# Fitting a nanobody to a Rhodococcus Fic/DOC family protein

How can a binder grip a surface where acidic side chains lie among arginines, exposed backbone and small nonpolar patches? This largely helical site on a Fic/DOC family protein from Rhodococcus asks a nanobody to match charge and shape at once. Every structure here, and every gain, loss or tie in binding, is computed rather than measured.

Target sequence: MDGHFDVAHLQAIHRHLLGDLYEWAGEIRTIDTAPGDLGILHDPPAAIPAELDRVFADINSGVYVNHHSHEAFVQDLAGHWGDLTRVHPFVDGNSRTQRVFFDQLARDVGWAIEWRELSVDAVQAACNFAYVDGGTLLADLLRPRSNPSLKFPRTPSLPHPVAGP

Starting nanobody: EVQLVESGGGVVQPGGSLRLSCAASGFTFYFFYMSWVRQAPGKGPEWVSSIGRSGVNTLYADSVKGRFTISRDNSKNTLYLQMNSLRPEDTALYYCARDLKVSPEWYQDVSSQGTLVTVSS

The two are predicted to dock like this:
């Protein structure tokens, strides 16, 4: 599923993966959800559109294409993955949708994630820790399990105002 | 181990400008939203501005919109606040803070000690 790595792209992946199972596939949730029974909630439904706009503005700020090293890629991906985990835009199927989305993003910018070496449970734990460590554990999981792709990455077509190098 | 150290405060006349800096160490700076907070004499803390990871997402208190600009340089682990058109009511201790979101709220879990900005004629 190709797209512009925006909210519509994320929704299209969810619809593709879950459309045969749920009539609400691709729809942003309207109820509260939580990453467990610990009394911490994902973002409130009313805030989801604004939070998605912020996360995707950051994803599309040029950080993945402008002079991007392996370490910068890992840090950017982990941070954005942690952000989307907190937002949790769908009632269900968020983790699978996010894995497909970030796999597509990584390949588009020249990185292959070794999914066979990433335990679902380990990724889930790292996502839970992102609430306090910002994405550090998730970055540590990704770093040895992401490598240059054989696919030619897209080159930046326009300069961007980007914070930091 | 987590440390935020600010600088750039001082005395300035109304209408003047100052630039505050905040150096971060002991954590991965990029992973966190950052904020500036100020505390006027005899008053409680007042949130001033926040910035997201890449610097693209910025937020400002109504009292400073159009006059203050928040920015960050992730290669130098440094947060900035450019303050223009300063007014006497901007006089305060200014400090930087690391933000965490525990939905639905944002809060500051680490902060610097502060740098004094005095705006007087």
């Amino acid at each position: 599923m190709d797209g512009h790595f925006d909210v519509a792209h994320l929704q299209a992946i969810h619809r593709h993966l879950l459309g045969d199972l749920y009539e609400w596939a691709g729809e942003i949730r309207t109820i509260d959800t939580a990453p467990g029974d610990l009394g911490i909630l994902h973002d409130p439904p009313a805030a989801i559109p604004a939070e998605l706009d912020r996360v995707f503005a950051d994803i599309n700020s040029g950080v993945y294409v402008n002079h991007h090293s392996h370490e910068a890629f890992v840090q950017d991906l982990a941070g954005h993955w942690g952000d989307l985990t907190r937002v949790h835009p769908f009632v269900d199927g968020n983790s699978r949708t996010q894995r497909v989305f970030f796999d597509q993003l990584a390949r588009d910018v020249g990185w292959a994630i070794e999914w066979r070496e990433l335990s679902v449970d380990a990724v889930q734990a790292a996502c839970n820790f992102a609430y306090v460590d910002g994405g550090t554990l998730l970055a540590d999981l990704l770093r040895p399990r992401s490598n240059p792709s054989l696919k030619f990455p897209r080159t930046p077509s326009l300069p961007h105002p980007v914070a930091g190098p | 181990e987590v440390q935020l150290v600010e600088s750039g405060g001082g005395v300035v006349q109304p209408g003047g400008s100052l630039r505050l800096s905040c150096a971060a160490s002991g954590f991965t700076f990029y992973f966190f939203y950052m904020s500036w907070v100020r505390q006027a004499p005899g008053k409680g803390p007042e949130w001033v501005s926040s910035i997201g990871r890449s610097g693209v997402n910025t937020l400002y208190a109504d009292s400073v919109k159009g006059r203050f600009t928040i920015s960050r340089d992730n290669s130098k682990n440094t947060l900035y606040l450019q303050m223009n058109s300063l007014r006497p009511e901007d006089t305060a201790l200014y400090y930087c803070a690391r933000d965490l979101k525990v939905s639905p709220e944002w809060y500051q879990d680490v902060s610097s000690q502060g740098t004094l900005v005095t705006v007087s004629s």

Residues are numbered sequentially along each chain, without an antibody numbering scheme. Each variant is compared with the working design, the best so far, which at first is the starting nanobody.

## N57Q and P104L

Do N57Q and P104L bring about stronger binding than that of the working design? No, predicted binding weakens greatly, and neither is kept.

The binder's Asn57 rests against target Arg54 and hydrogen-bonds to its backbone, while the binder's Pro104 lies against target Pro44. The variant cannot be placed reliably on the target. Either longer side chain might spoil the fit, but their effects cannot be separated.

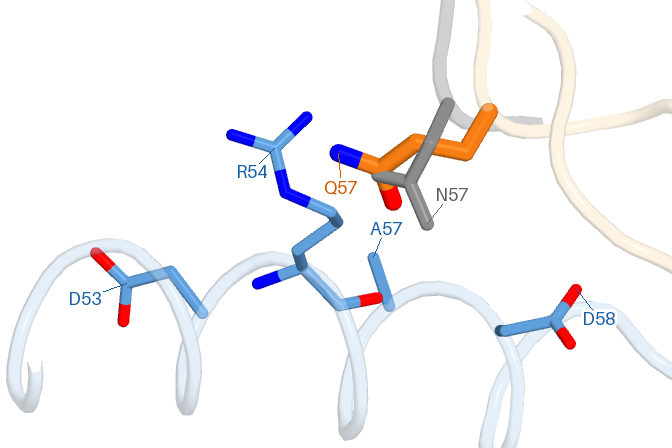
N57Q, with the old side chain in gray, the new one in orange and target Asp53, Arg54, Ala57 and Asp58 in blue. In every panel, a dashed line is a polar contact in that particular model; the discussion ignores those that don't recur across predictions.

## V56F

If the working design acquires V56F, which way does binding move? Downward, according to the prediction, so valine stays.

The binder's Val56 nestles against Ala57 and Ser61 on a target helix. With phenylalanine, no dependable bound arrangement emerges. These small target residues probably allow a close approach that leaves little room for an aromatic ring.

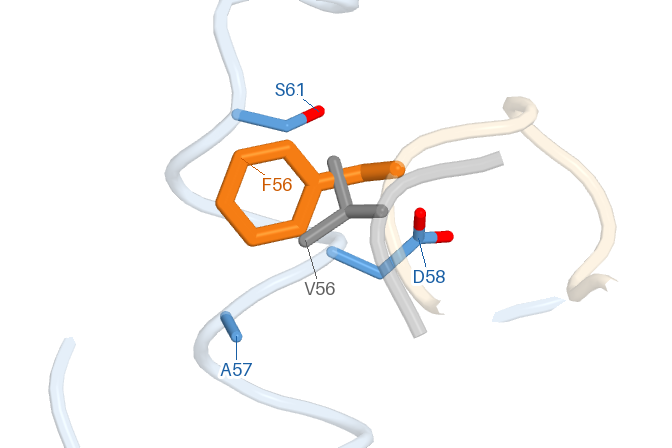
V56F beside target Ala57, Asp58 and Ser61.

## V56M

Does V56M strengthen the binder's hold on the target? No, computed binding gets much weaker, and the change is dropped.

Valine's fit against target Ala57 and Ser61 again gives way to an uncertain placement. Methionine is nonpolar and flexible, but flexibility apparently does not make up for its extra length.

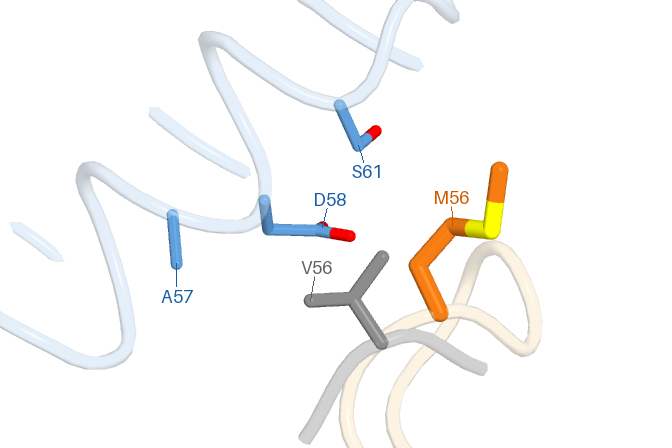
V56M beside target Ala57, Asp58 and Ser61.

## K101R and V102I

Do K101R and V102I yield stronger binding than the working design has? Yes, stronger binding is predicted, and both are carried forward.

The binder's Lys101 forms salt bridges with target Asp43 and Glu51 while lying against the target's like-charged Arg86. Arginine keeps the Asp43 bridge and the Arg86 contact, though not the Glu51 bridge. The binder's Val102 has no steady partner, whereas isoleucine reaches target Ile40, and the binder's Leu100 now meets target Val132. Added nonpolar contact plausibly explains the gain, but neither change can be credited alone.

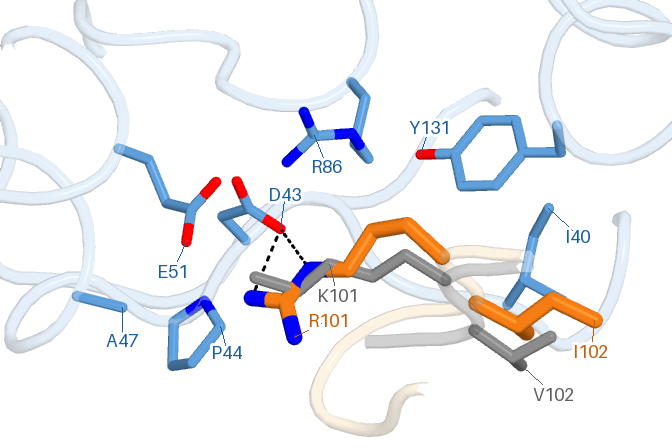
K101R and V102I among target Ile40, Asp43, Glu51, Arg86 and Tyr131.

## Y30K

Suppose the working design takes on Y30K: where does binding go? Upward, the prediction says, and Lys30 is adopted.

The binder's Tyr30 touches target Gln75 and Asp76 and hydrogen-bonds to the latter. Lysine still rests on Gln75 and forms a salt bridge with Asp76, suggesting that a positive charge suits this carboxylate better than a neutral hydroxyl does. Elsewhere, the binder's Arg101 gains a bridge to target Glu51, while its Phe31 loses contact with target Ala78.

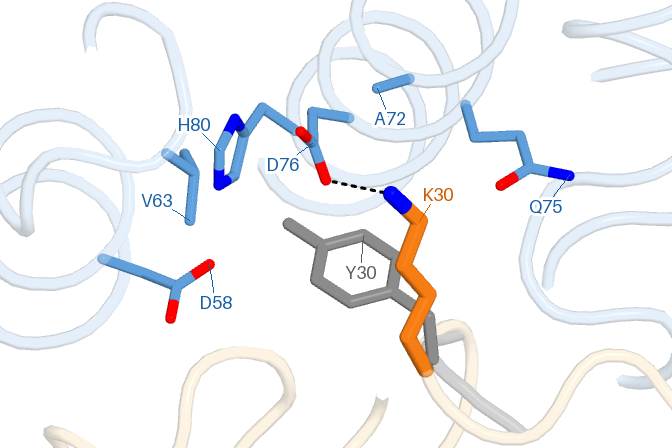
Y30K near target Ala72, Gln75, Asp76 and His80.

## S103T and P104F

Do S103T and P104F tighten the binder's grip? No, modelled binding gets far weaker, and the pair is discarded.

The binder's Ser103 sits against target Asp43 and hydrogen-bonds to it, but threonine only grazes target Ile40. Phenylalanine preserves proline's contact with target Pro44, yet the binder's Phe32 loses target Asp133 and Gly134. That distant loss suggests that added bulk in this loop shifts the nanobody, though either change could be responsible.

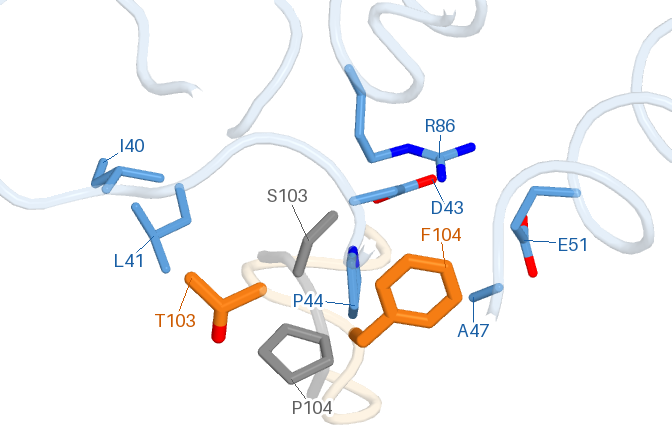
S103T and P104F with target Ile40, Leu41, Asp43 and Pro44.

## L100Y

Does L100Y produce stronger binding than that of the working design? No, binding is predicted to weaken, so leucine remains.

Tyrosine touches target Val132 just as leucine does. However, the binder's Arg101 loses its bridge to target Glu51, and its Ser103 no longer sits snugly against target Asp43. The larger ring seems to disturb its loop neighbours without finding a new partner.

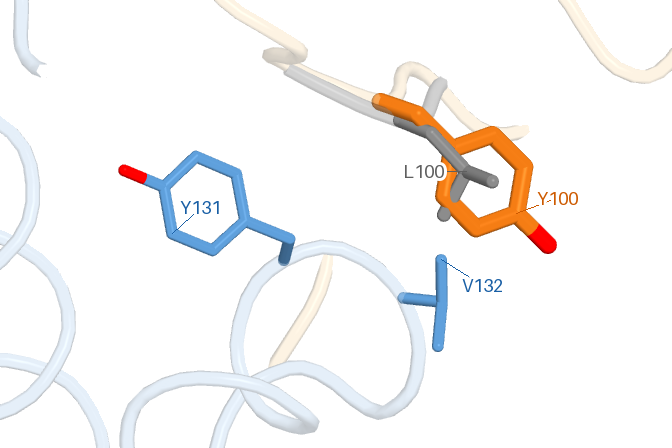
L100Y next to target Tyr131 and Val132.

## L100D

Were the working design to acquire L100D, which direction would binding move? Steeply downward, by the computed estimate, and the change is rejected.

The binder's Leu100 offers a nonpolar surface to target Val132, and with aspartate the nanobody has no convincing placement. A carboxylate is costly to strip of water, and a valine probably offers it nothing in return.

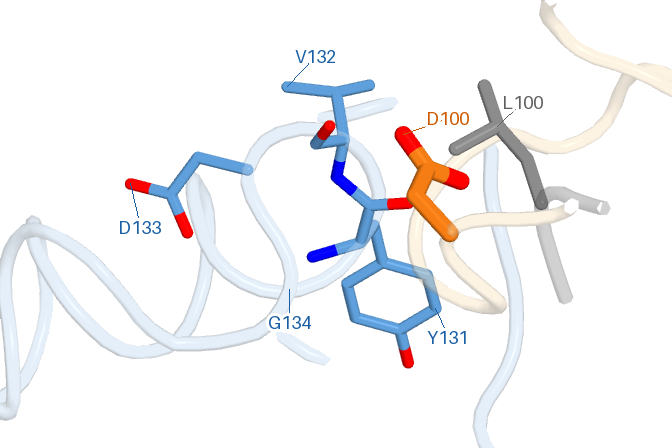
L100D laid onto the earlier design's pose, with target Tyr131, Val132, Asp133 and Gly134.

## L100Y and R101G

Do L100Y and R101G strengthen the hold on the target? No, predicted binding gets much weaker, and neither is retained.

In the working design, Leu100 touches target Val132, while Arg101 bridges to target Glu51 and leans on target Arg86. The variant's placement is too uncertain to assign contacts. Since L100Y alone does less harm, removing the arginine side chain probably adds to the damage.

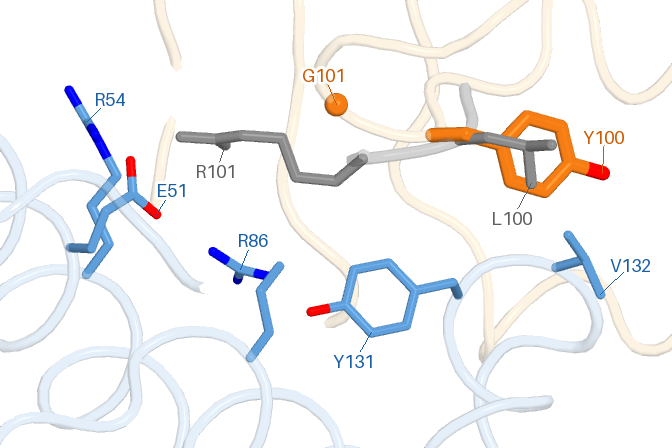
L100Y and R101G laid onto the earlier design's pose, with target Glu51, Arg86, Tyr131 and Val132.

## P104G

Does P104G bring stronger binding than that of the working design? Yes, computed binding strengthens, and Gly104 is carried forward.

Proline lies against target Pro44, whereas glycine only brushes that residue and target Asp43. The binder's neighbouring Ser103 gives up its Asp43 contacts and hydrogen-bonds to the backbone of target Leu41 instead. Glycine permits backbone angles that proline forbids, so the loop may settle better even as this position loses contact.

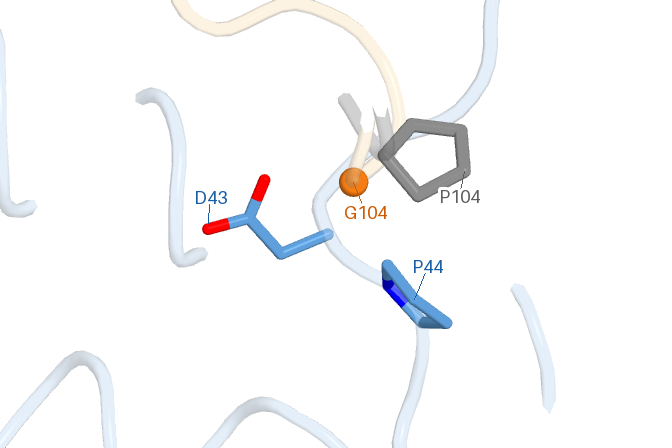
P104G beside target Asp43 and Pro44.

## R53L

If R53L enters the working design, which way does binding shift? Far downward in the prediction, so arginine stays.

The binder's Arg53 forms a salt bridge with target Asp83, rests on target Gly79 and hydrogen-bonds to the target backbone at Gly79 and Gly134. The leucine variant has no trustworthy bound position. Leucine supplies neither a charge nor side-chain hydrogen bonds, which likely removes an anchor.

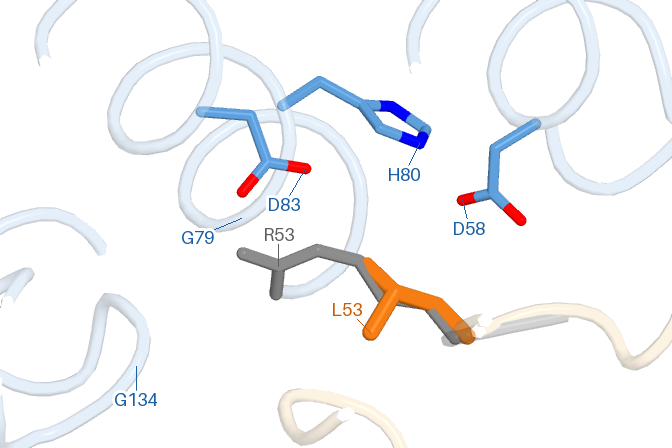
R53L laid onto the earlier design's pose, with target Gly79, Asp83 and Gly134.

## V56T

Does V56T help the binder hold on? No, binding is expected to get weaker, and valine is kept.

Threonine resembles valine in shape but swaps a methyl for a hydroxyl. It only skims target Ala57 and Ser61, where valine fits closely. Nonpolar character therefore appears to matter here as well as size.

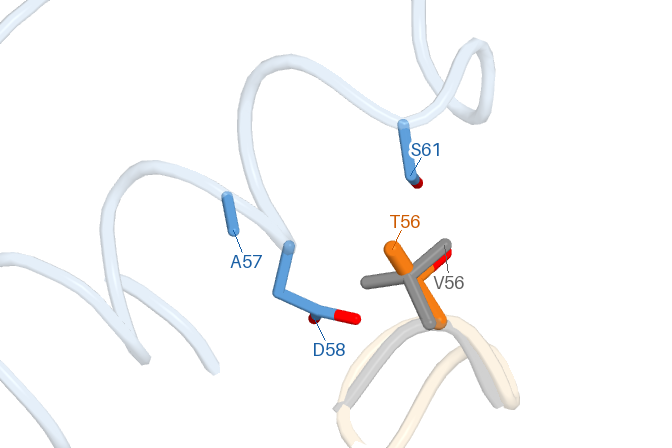
V56T facing target Ala57, Asp58 and Ser61.

## L100D with Gly104 in place

Does L100D give stronger binding than the working design, now that the loop carries Gly104? No, predicted binding again weakens greatly, and leucine stays.

Leucine's contact with target Val132 is once more replaced by an unreliable placement. Any freedom that glycine adds seems insufficient to accommodate a charge at this nonpolar patch.

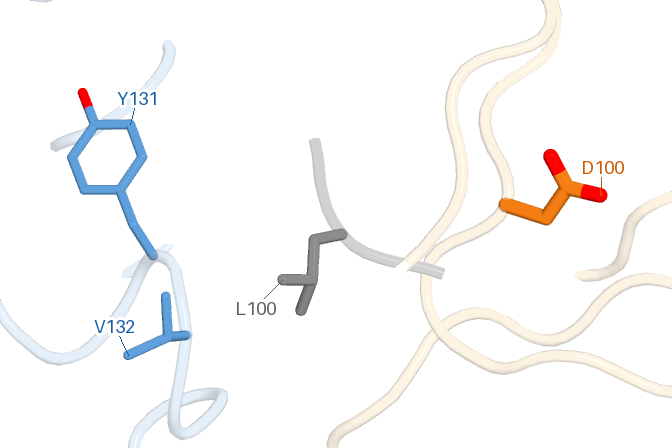
L100D laid onto the earlier design's pose, with target Tyr131 and Val132.

## V56A

Supposing the working design acquires V56A, where does binding head? Downward, as modelled, so the change is set aside.

Alanine scarcely reaches valine's partners, target Ala57 and Ser61, and the binder's Asn57 loses its hydrogen bond to the backbone of target Arg54. Valine may both fill the space and steady its neighbour.

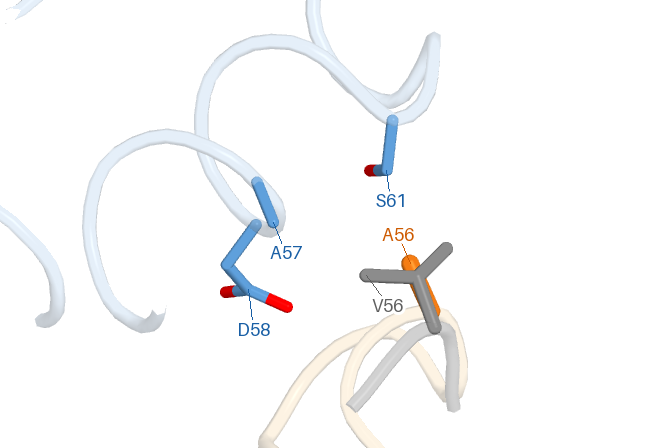
V56A facing target Ala57, Asp58 and Ser61.

## F31Q

Does F31Q strengthen the binder's hold? No, predicted binding stays roughly where it is, and the working design keeps Phe31.

The ring spreads across target Gln75, Gly79, Gly134, Gly135 and Thr136. Glutamine rests only on Gly134 but adds a hydrogen bond to the backbone of Gln75. The new polar interaction may offset the lost packing.

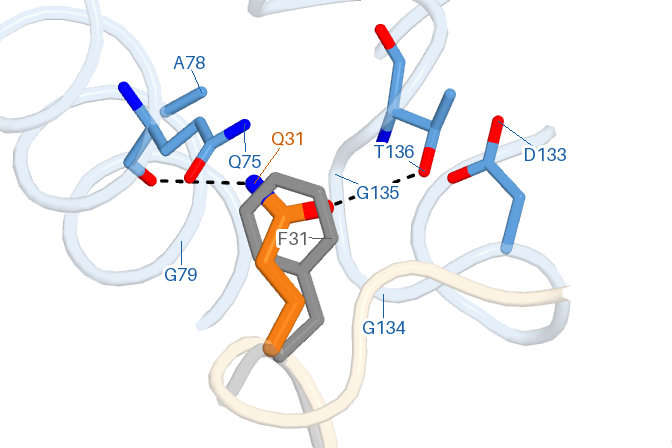
F31Q among target Gln75, Gly79, Gly134, Gly135 and Thr136.

## L100W

Does L100W lead to stronger binding than that of the working design? No, computed binding weakens sharply, and leucine is retained.

Tryptophan keeps leucine's contact with target Val132 and adds target Tyr131, so the contacts do not explain the loss. Taken with the tyrosine result, it suggests that large rings fit poorly here.

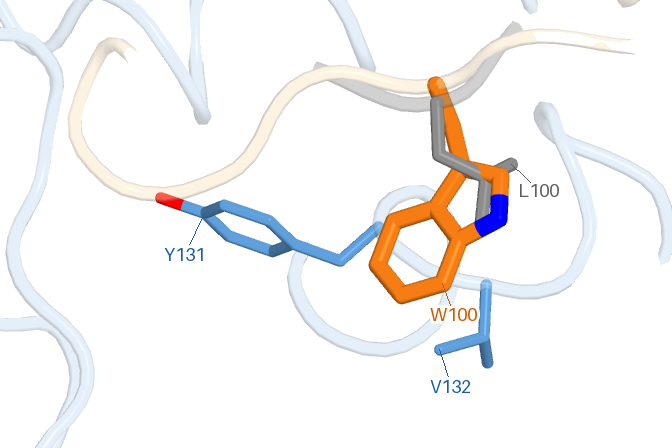
L100W next to target Tyr131 and Val132.

## S103L

With S103L added to the working design, which direction does binding move? A long way down, by prediction, so serine stays.

The binder's Ser103 both touches target Leu41 and hydrogen-bonds to its backbone. Leucine keeps the touch but loses the bond, and the binder's Ile102 parts from target Ile40. A small hydrogen-bonding side chain seems to suit this spot better than a bulky nonpolar one.

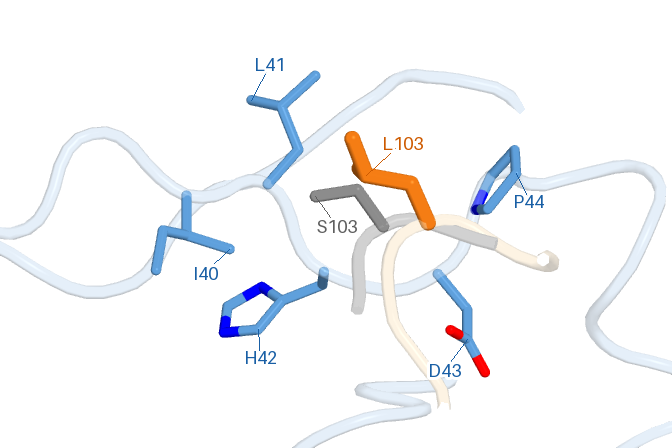
S103L along target Ile40, Leu41, His42, Asp43 and Pro44.

## The resulting design

The best design overall carries Y30K, K101R, V102I and P104G. It is predicted to bind far better than the starting nanobody, and its interface is modelled with confidence.

Final sequence: EVQLVESGGGVVQPGGSLRLSCAASGFTFKFFYMSWVRQAPGKGPEWVSSIGRSGVNTLYADSVKGRFTISRDNSKNTLYLQMNSLRPEDTALYYCARDLRISGEWYQDVSSQGTLVTVSS

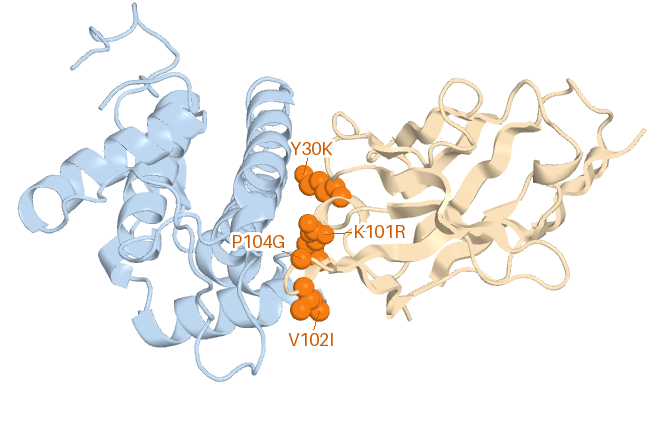
The final complex, with the target in pale blue, the binder in pale orange and side chains that differ from the start as orange spheres.

## What this target wants from a binder

The predictions favor positive side chains facing the target's acids: binder Lys30 at Asp76, Arg53 at Asp83 and Arg101 at Glu51. Hydrogen bonds to the target's backbone, from binder Arg53, Asn57 and Ser103, accompany these pairs. The binder's Ser54 bonds to target Asp58 and Ser61, although no variant tests it.

They also favor moderately sized aliphatic residues: binder Val56 against target Ala57 and Ser61, Leu100 against Val132, and Ile102 against Ile40 and Tyr131. Ile102's benefit is seen only together with Arg101. The binder's Phe31 and Phe32 cover the region around target Gly134, with glutamine serving about equally at position 31. Glycine is preferred at binder position 104, probably for its flexibility.

The predictions argue against larger, smaller or more polar replacements for the binder's Val56, large rings or aspartate at position 100, and leucine at 53 or 103. Glycine at 101 and bulky residues at 104 also look unfavorable, though each appears only alongside another change.